The target was a SPOR domain-containing protein from Acetobacteraceae, possibly a single domain of it: TLAALPAAAAPPSPVRSTGGVVVQLGALDSESGARSEWDRLARRAPEALQGRTPQVLRFERDGYPTMWRLRTGGFDSRDSASSFCDTIKSRGGACAVIGG

The starting design was an 81-residue helical minibinder: GYRNMSYEELLREFKKITEEQFKDLTAQEVEYILKYSFDLMFNSLVKALEKQFNVKVSEEDKEKLREEFKILAEEILKRKQ

In silico complex, binder last:
Amino acid sequence: TLAALPAAAAPPSPVRSTGGVVVQLGALDSESGARSEWDRLARRAPEALQGRTPQVLRFERDGYPTMWRLRTGGFDSRDSASSFCDTIKSRGGACAVIGG
Amino acid sequence: GYRNMSYEELLREFKKITEEQFKDLTAQEVEYILKYSFDLMFNSLVKALEKQFNVKVSEEDKEKLREEFKILAEEILKRKQ
């Protein structure tokens, strides 16, 4: 039966990991700090982060300590990224739309 | 030998350097600088100014520039929010 196709009845993932627009959720002072921030946001805004994956990127600049940028992509438009950011901010997080 | 630059010239060029360095930072990153990295960033910007123009900035002028840096960074933060 198509019941042996478990994904056929499951709701689709709400987001894609390959969308062109990205948001930045913070810059943290360690890689583990950035991953912990993702976990914190997933608890505070589970509906917003469902199906999304974190990107943790080392960031270096003179006069600024090495930081780890926490980003996520998969947004189809700047408007959808902006709406996502509004939700994150309402739950005590930082969010900025990058590119798009 | 170092070049002579008036304070007004130093301020103008310092602001340009600051704007360029800050253009790709998010609001949260600028807030971090203002809270936790202010003097480190300020000193880095002054060193960049001194290198670019072959000048030595007096301590008196650094104190003035430091106040202007705070004002400018806060203005930049508001634009990014």

The site spanned several target strands and a neighbouring loop. On the strand side, binder E29 formed a hydrogen bond with target Q24 and a salt bridge with target R69, with binder L25, T26 and Q28 making contact nearby. Binder Y32, S37, M41 and S44 lay along the target stretch from G63 to M67. Nothing was tested in a lab: all structures and effects on binding here are a model's predictions.

The first mutant was F22Y, and per the model it probably lowered affinity for the target sharply. Binder F22, in helix 1, had no consistent contact with the target, and the tyrosine version could not be placed reliably. The added hydroxyl may have disturbed the binder's own packing, but the contacts offer no explanation.

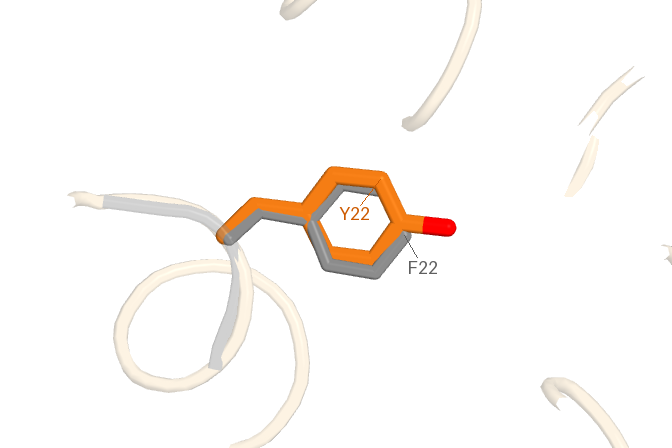
F22Y laid onto the earlier pose, with no target residue near enough to draw; close-ups show old side chains in gray, new ones in orange and target residues in blue. Dashes in these pictures mark polar contacts in a single prediction; the text counts only contacts that most of the models share.

In this model, L25M appeared to leave the binder much worse at binding. Binder L25, in the loop before helix 2, had rested against target F59; with methionine, no dependable complex emerged. Both side chains are hydrophobic, so leucine's branched, less flexible shape may have mattered.

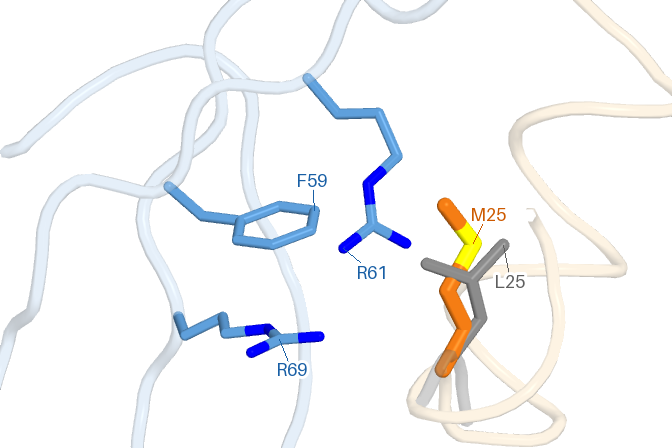
L25M laid onto the earlier pose, beside target F59, R61 and R69.

The T26V+E60S mutant was predicted to gain a great deal of affinity, and it became the running best. Binder T26, in the same loop, had touched target Q24 and A96. Valine kept the A96 contact, and binder Y32 newly reached target L28. Trading threonine's hydroxyl for a methyl group plausibly suited the nonpolar alanine. Binder position 60, in helix 4, had no lasting target contact before or after, but the substitutions came together, so neither can take sole credit.

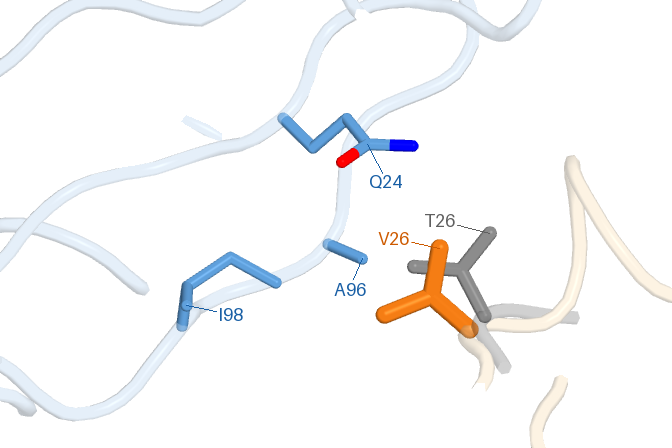
T26V with target Q24, A96 and I98.

Predicted binding fell after Q28V. In the running best, binder Q28 in helix 2 hydrogen-bonded to both the backbone and side chain of target Q24, and lay against target Q24, G26 and A94. Valine retained only the G26 contact. Its short side chain cannot form hydrogen bonds, which likely accounts for the loss.

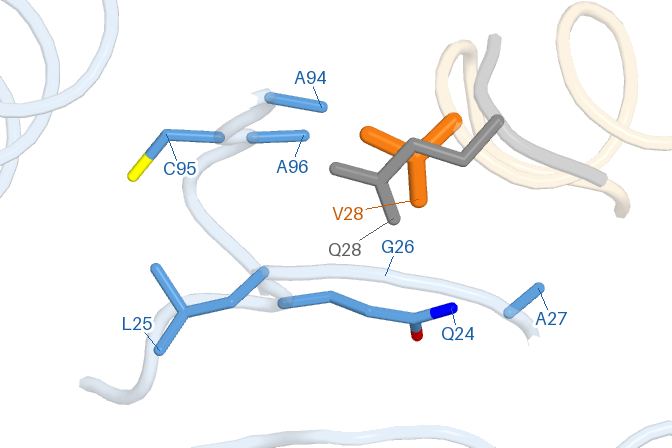
Q28V with target Q24 to A27 and A94 to A96.

Per the model, V26R+S37F probably cut affinity steeply. These binder loop residues had touched target A96 and P65, respectively, and the mutant found no convincing position on the target. Each substitution put a bulky side chain where a small one had fitted, so crowding at either spot could be responsible.

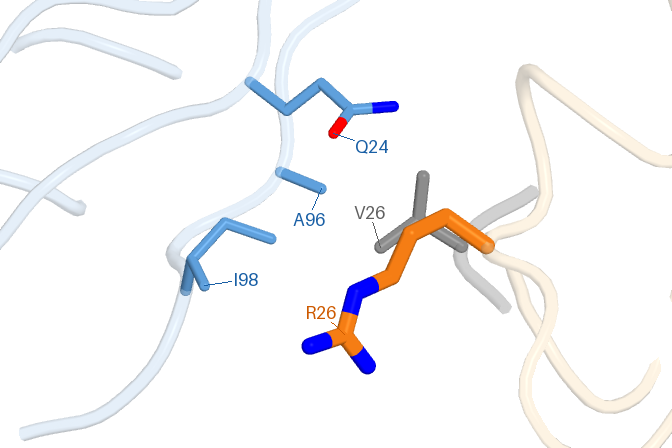
V26R with target Q24, A96 and I98.

E29G appeared to make a far poorer binder in this model. Binder E29, in helix 2, had hydrogen-bonded to target Q24, leaned on target M67 and paired its negative charge with target R69. Glycine held none of these contacts, and the binder sat differently on the target, suggesting that the glutamate helped fix its orientation.

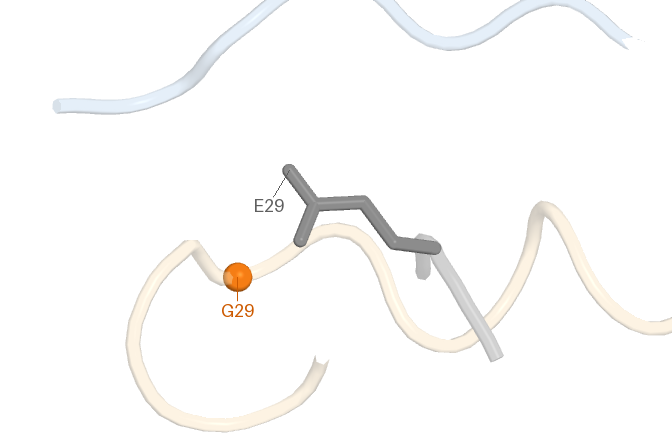
E29G with the old binder laid onto the new pose and no target residue near enough to draw.

The L25K+L40A mutant lost much of its predicted affinity. In the running best, binder L25 lay against target Y64, while binder L40 in helix 3 grazed target Y64 and P65. The model could not settle on a complex for the mutant. Losing both leucines may have thinned the hydrophobic cover over this target loop, though their effects cannot be separated.

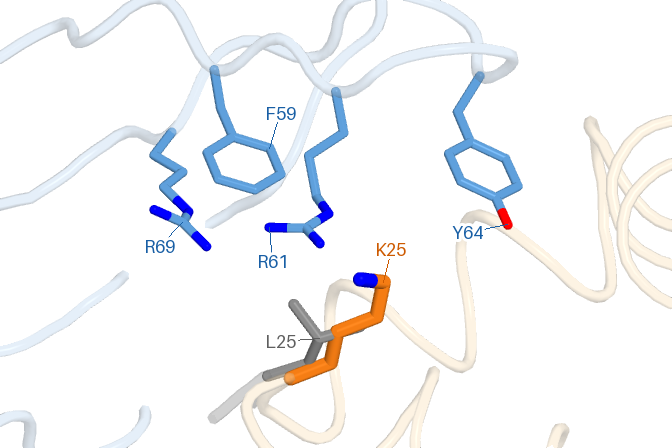
L25K with target F59, R61, Y64 and R69.

Computed binding dropped heavily after E29V, and the binder's placement became uncertain. Valine offers nonpolar surface that might suit target M67, but it can neither hydrogen-bond to target Q24 nor form a salt bridge with target R69. As with glycine, the missing polar interactions are a likely cause.

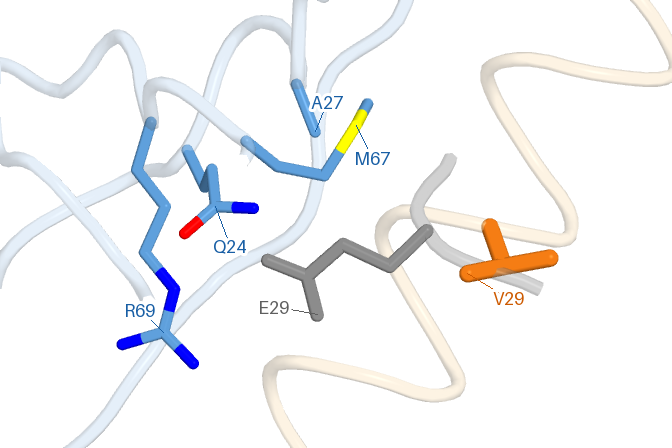
E29V with target Q24, A27, M67 and R69.

According to the model, Q28E+S60E probably weakened binding severely, and no trustworthy arrangement was found. S60E restored the original residue at a binder position with no regular target contact. Q28E kept glutamine's shape but replaced its amide with a charged group that cannot donate a hydrogen bond. That could have spoiled the pairing with target Q24, although this mutant did not isolate it.

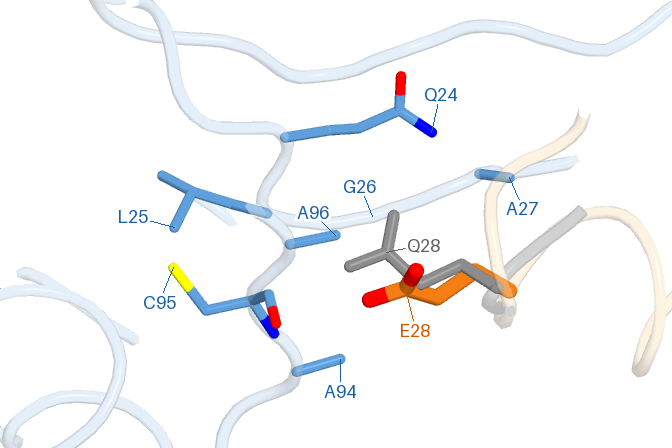
Q28E laid onto the earlier pose, with target Q24 to A27 and A94 to A96.

In this model, Q28Y seemed to leave the binder far less able to bind. The tyrosine hydrogen-bonded to target Q24 and the backbone of target G26, and touched target G26, A27 and A94, but glutamine's bond to the Q24 backbone was gone. Binder Q21 and L25 also lost contacts with target Y64, while binder Q21 and D24 found target R61. Fitting in the large ring apparently cost more than the new interactions returned.

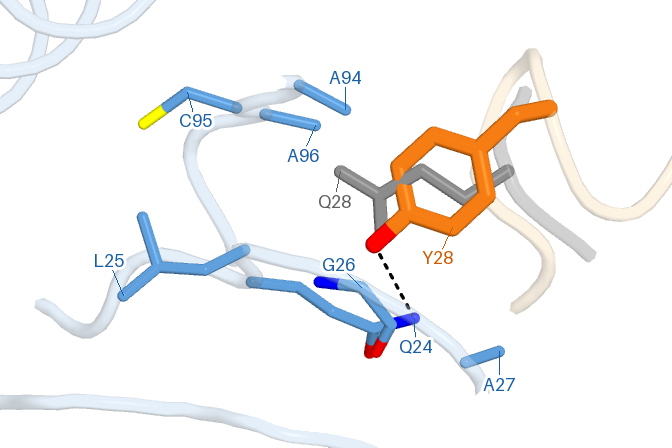
Q28Y with target Q24 to A27 and A94 to A96.

The Q28R mutant suffered a large loss of modelled affinity and had no well-defined place on the target. Arginine can donate hydrogen bonds, but it is charged and longer than glutamine. It probably could not reproduce the close fit against target Q24, G26 and A94.

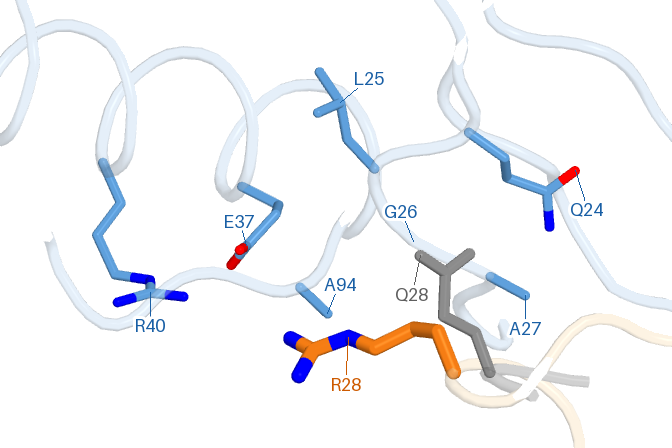
Q28R with target Q24 to A27, E37, R40 and A94.

After Y32L, predicted binding was greatly reduced. Binder Y32, in helix 2, had spread across target L28, D29, P65 and M67, whereas leucine only brushed target A27 and M67. Binder Q28 also lost its bond to the target Q24 backbone. Although new contacts appeared elsewhere, leucine seemed too small to span the surface that the aromatic ring had covered.

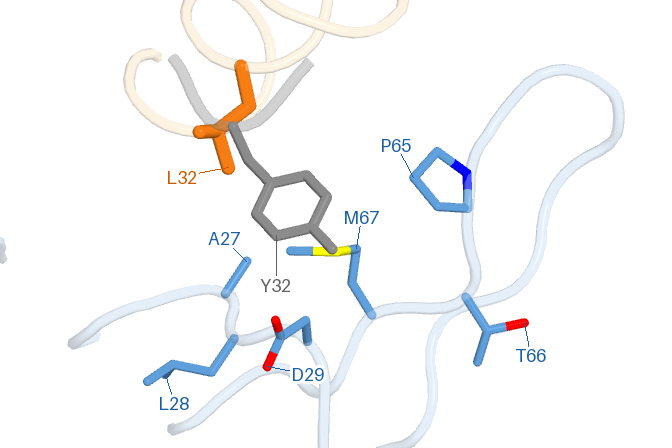
Y32L with target A27 to D29 and P65 to M67.

Per the model, M41R probably lowered affinity by a wide margin. Binder M41, in helix 3, had rested on target Y64, and with arginine the complex could not be modelled with confidence. Methionine is a good partner for aromatic rings, and a charged group may have been harder to accommodate there.

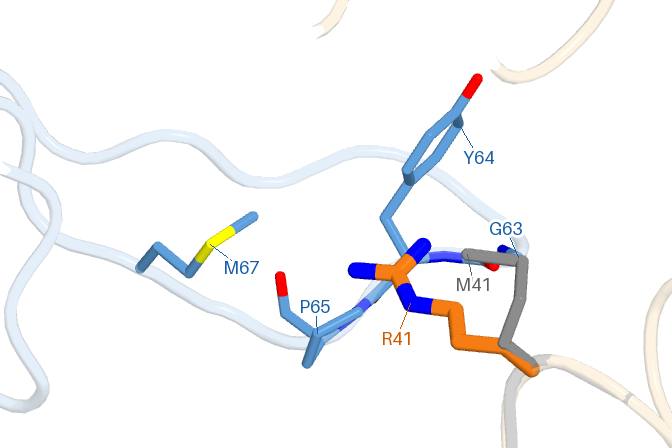
M41R laid onto the earlier pose, with target G63, Y64, P65 and M67.

Y32N appeared to make the binder much weaker in this model. Asparagine formed a hydrogen bond to the backbone of target A27 but gave up tyrosine's broad contact. Binder L25 also left target Y64, and binder I33 left target P65. With a polar and a nonpolar replacement both faring badly, the ring's size and flat shape looked like the important features.

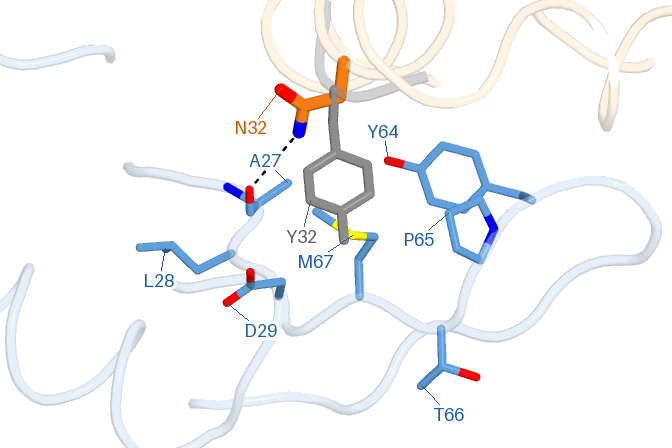
Y32N with target A27 to D29 and Y64 to M67.

The Y36K mutant gained predicted affinity and became the running best, carrying T26V+E60S with it. Binder Y36, in helix 2, had made no sustained contact with the target. Lysine formed a salt bridge with target D29, and binder Y32 added a contact with target A27. A flexible, positively charged side chain seems to have suited this acidic loop residue.

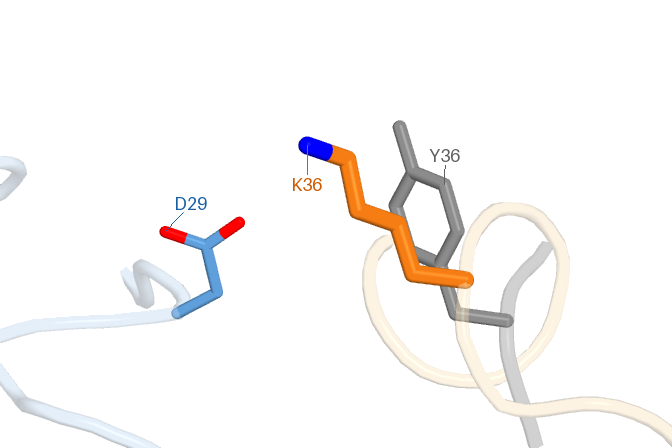
Y36K with target D29.

Modelled binding fell sharply after E29Q, which left no reliable bound structure. Glutamine is about the size of glutamate and can still hydrogen-bond, but it has no charge to pair with target R69. So conservative a substitution suggests that the negative charge itself mattered at binder position 29.

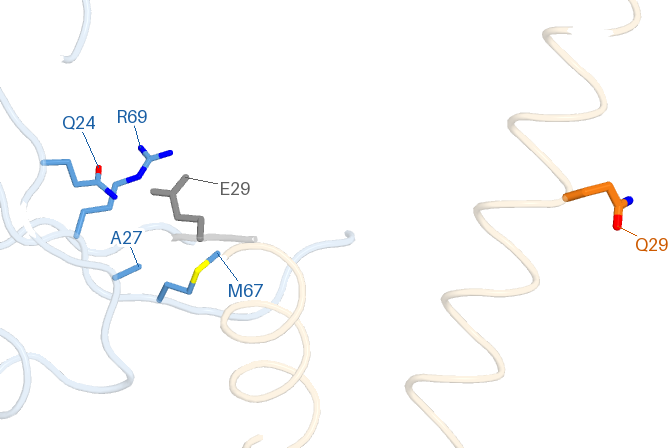
E29Q laid onto the earlier pose, with target Q24, A27, M67 and R69.

By the model's estimate, V26T+Q28E probably reduced affinity greatly. The restored binder threonine only skimmed target Q24, A96 and I98. Binder E28 still touched target A94 but lost glutamine's contact with target G26 and its hydrogen bonds to target Q24. This fits a need for the neutral amide, though the looser contact at binder position 26 may have contributed.

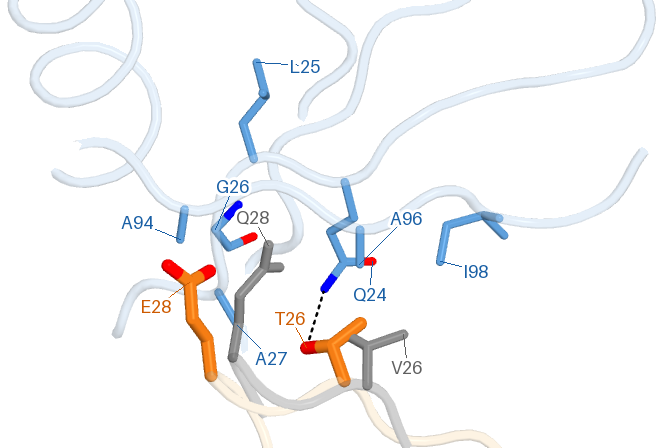
V26T+Q28E with target Q24 to A27, A94, A96 and I98.

M41R was tried again, now alongside binder K36, and in this model it appeared to leave the binder worse at binding. Arginine kept the contact with target Y64 and added a hydrogen bond to the backbone of target G63. However, binder Q21 lost its side-chain hydrogen bond and packing with target Y64, and binder Y32 let go of target A27. Those losses may have outweighed the new bond.

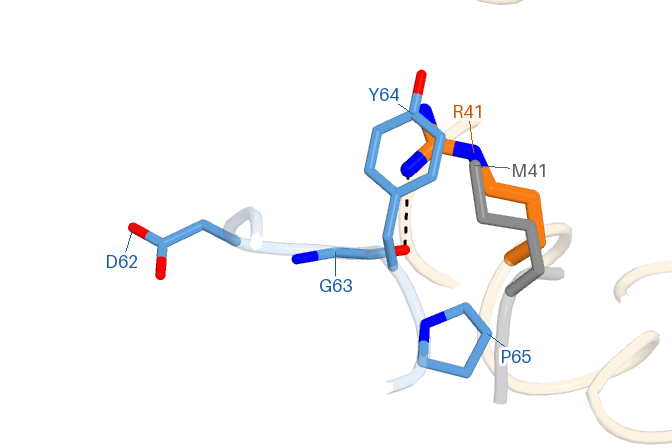
M41R with target D62, G63, Y64 and P65.

The L25E+Q28N mutant was predicted to lose affinity heavily. Binder E25 stayed against target Y64 and added a hydrogen bond to it. Binder N28 preserved the hydrogen bonds to target Q24 and the contact with target G26, but no longer nestled against Q24 or reached target A94. Farther off, binder S44 lost its hold on target G63. The shorter amide, the new charge or both may have been responsible; keeping the hydrogen bonds was not enough.

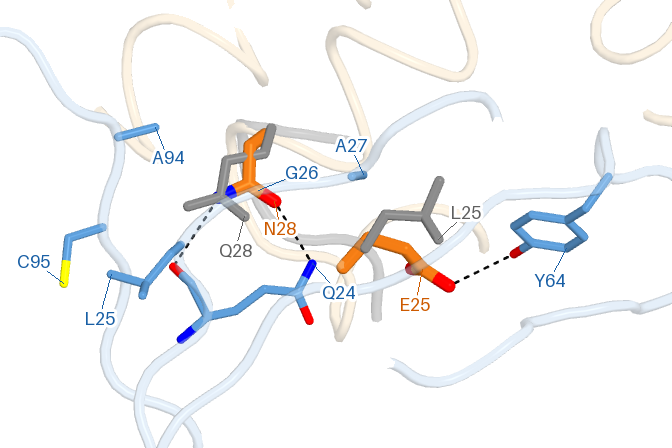
L25E+Q28N with target Q24 to A27, Y64, A94 and C95.

The best design overall was therefore T26V+Y36K+E60S, predicted to bind far better than the starting design, with a confidently modelled interface.

Its sequence was: GYRNMSYEELLREFKKITEEQFKDLVAQEVEYILKKSFDLMFNSLVKALEKQFNVKVSESDKEKLREEFKILAEEILKRKQ

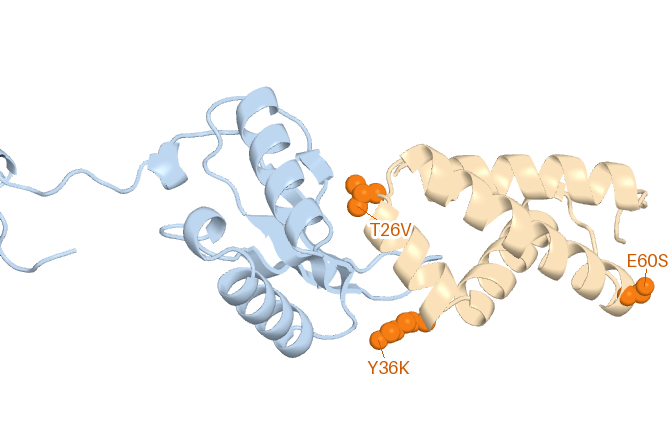
The whole final complex, with the target in pale blue, the binder in pale orange and the side chains changed by T26V+Y36K+E60S as orange spheres.

For this target, the predictions favor an interface centred on binder helix 2. Position 28 did best as glutamine, with an amide to bond to target Q24 and the length to reach target A94. Position 29 called for a negatively charged glutamate facing target R69 and Q24. Position 32 suited a broad aromatic ring across target A27, L28, D29, P65 and M67, and position 36 benefited from a lysine within reach of target D29.

Around that core, the predictions favor mostly nonpolar contacts: binder L25 and M41 against target Y64, binder I33 and L40 against target P65, and a small residue such as valine at binder position 26 against target A96, though its gain came together with E60S. Binder Q21, S37 and S44 completed the grip on the target loop. They argue against shrinking, enlarging or changing the charge of binder Q28, neutralizing binder E29, removing the ring of binder Y32, and adding charge at the nonpolar contacts. Even mild substitutions such as F22Y and L25M were costly in the model, and a new hydrogen bond did not pay when established contacts were lost along with it.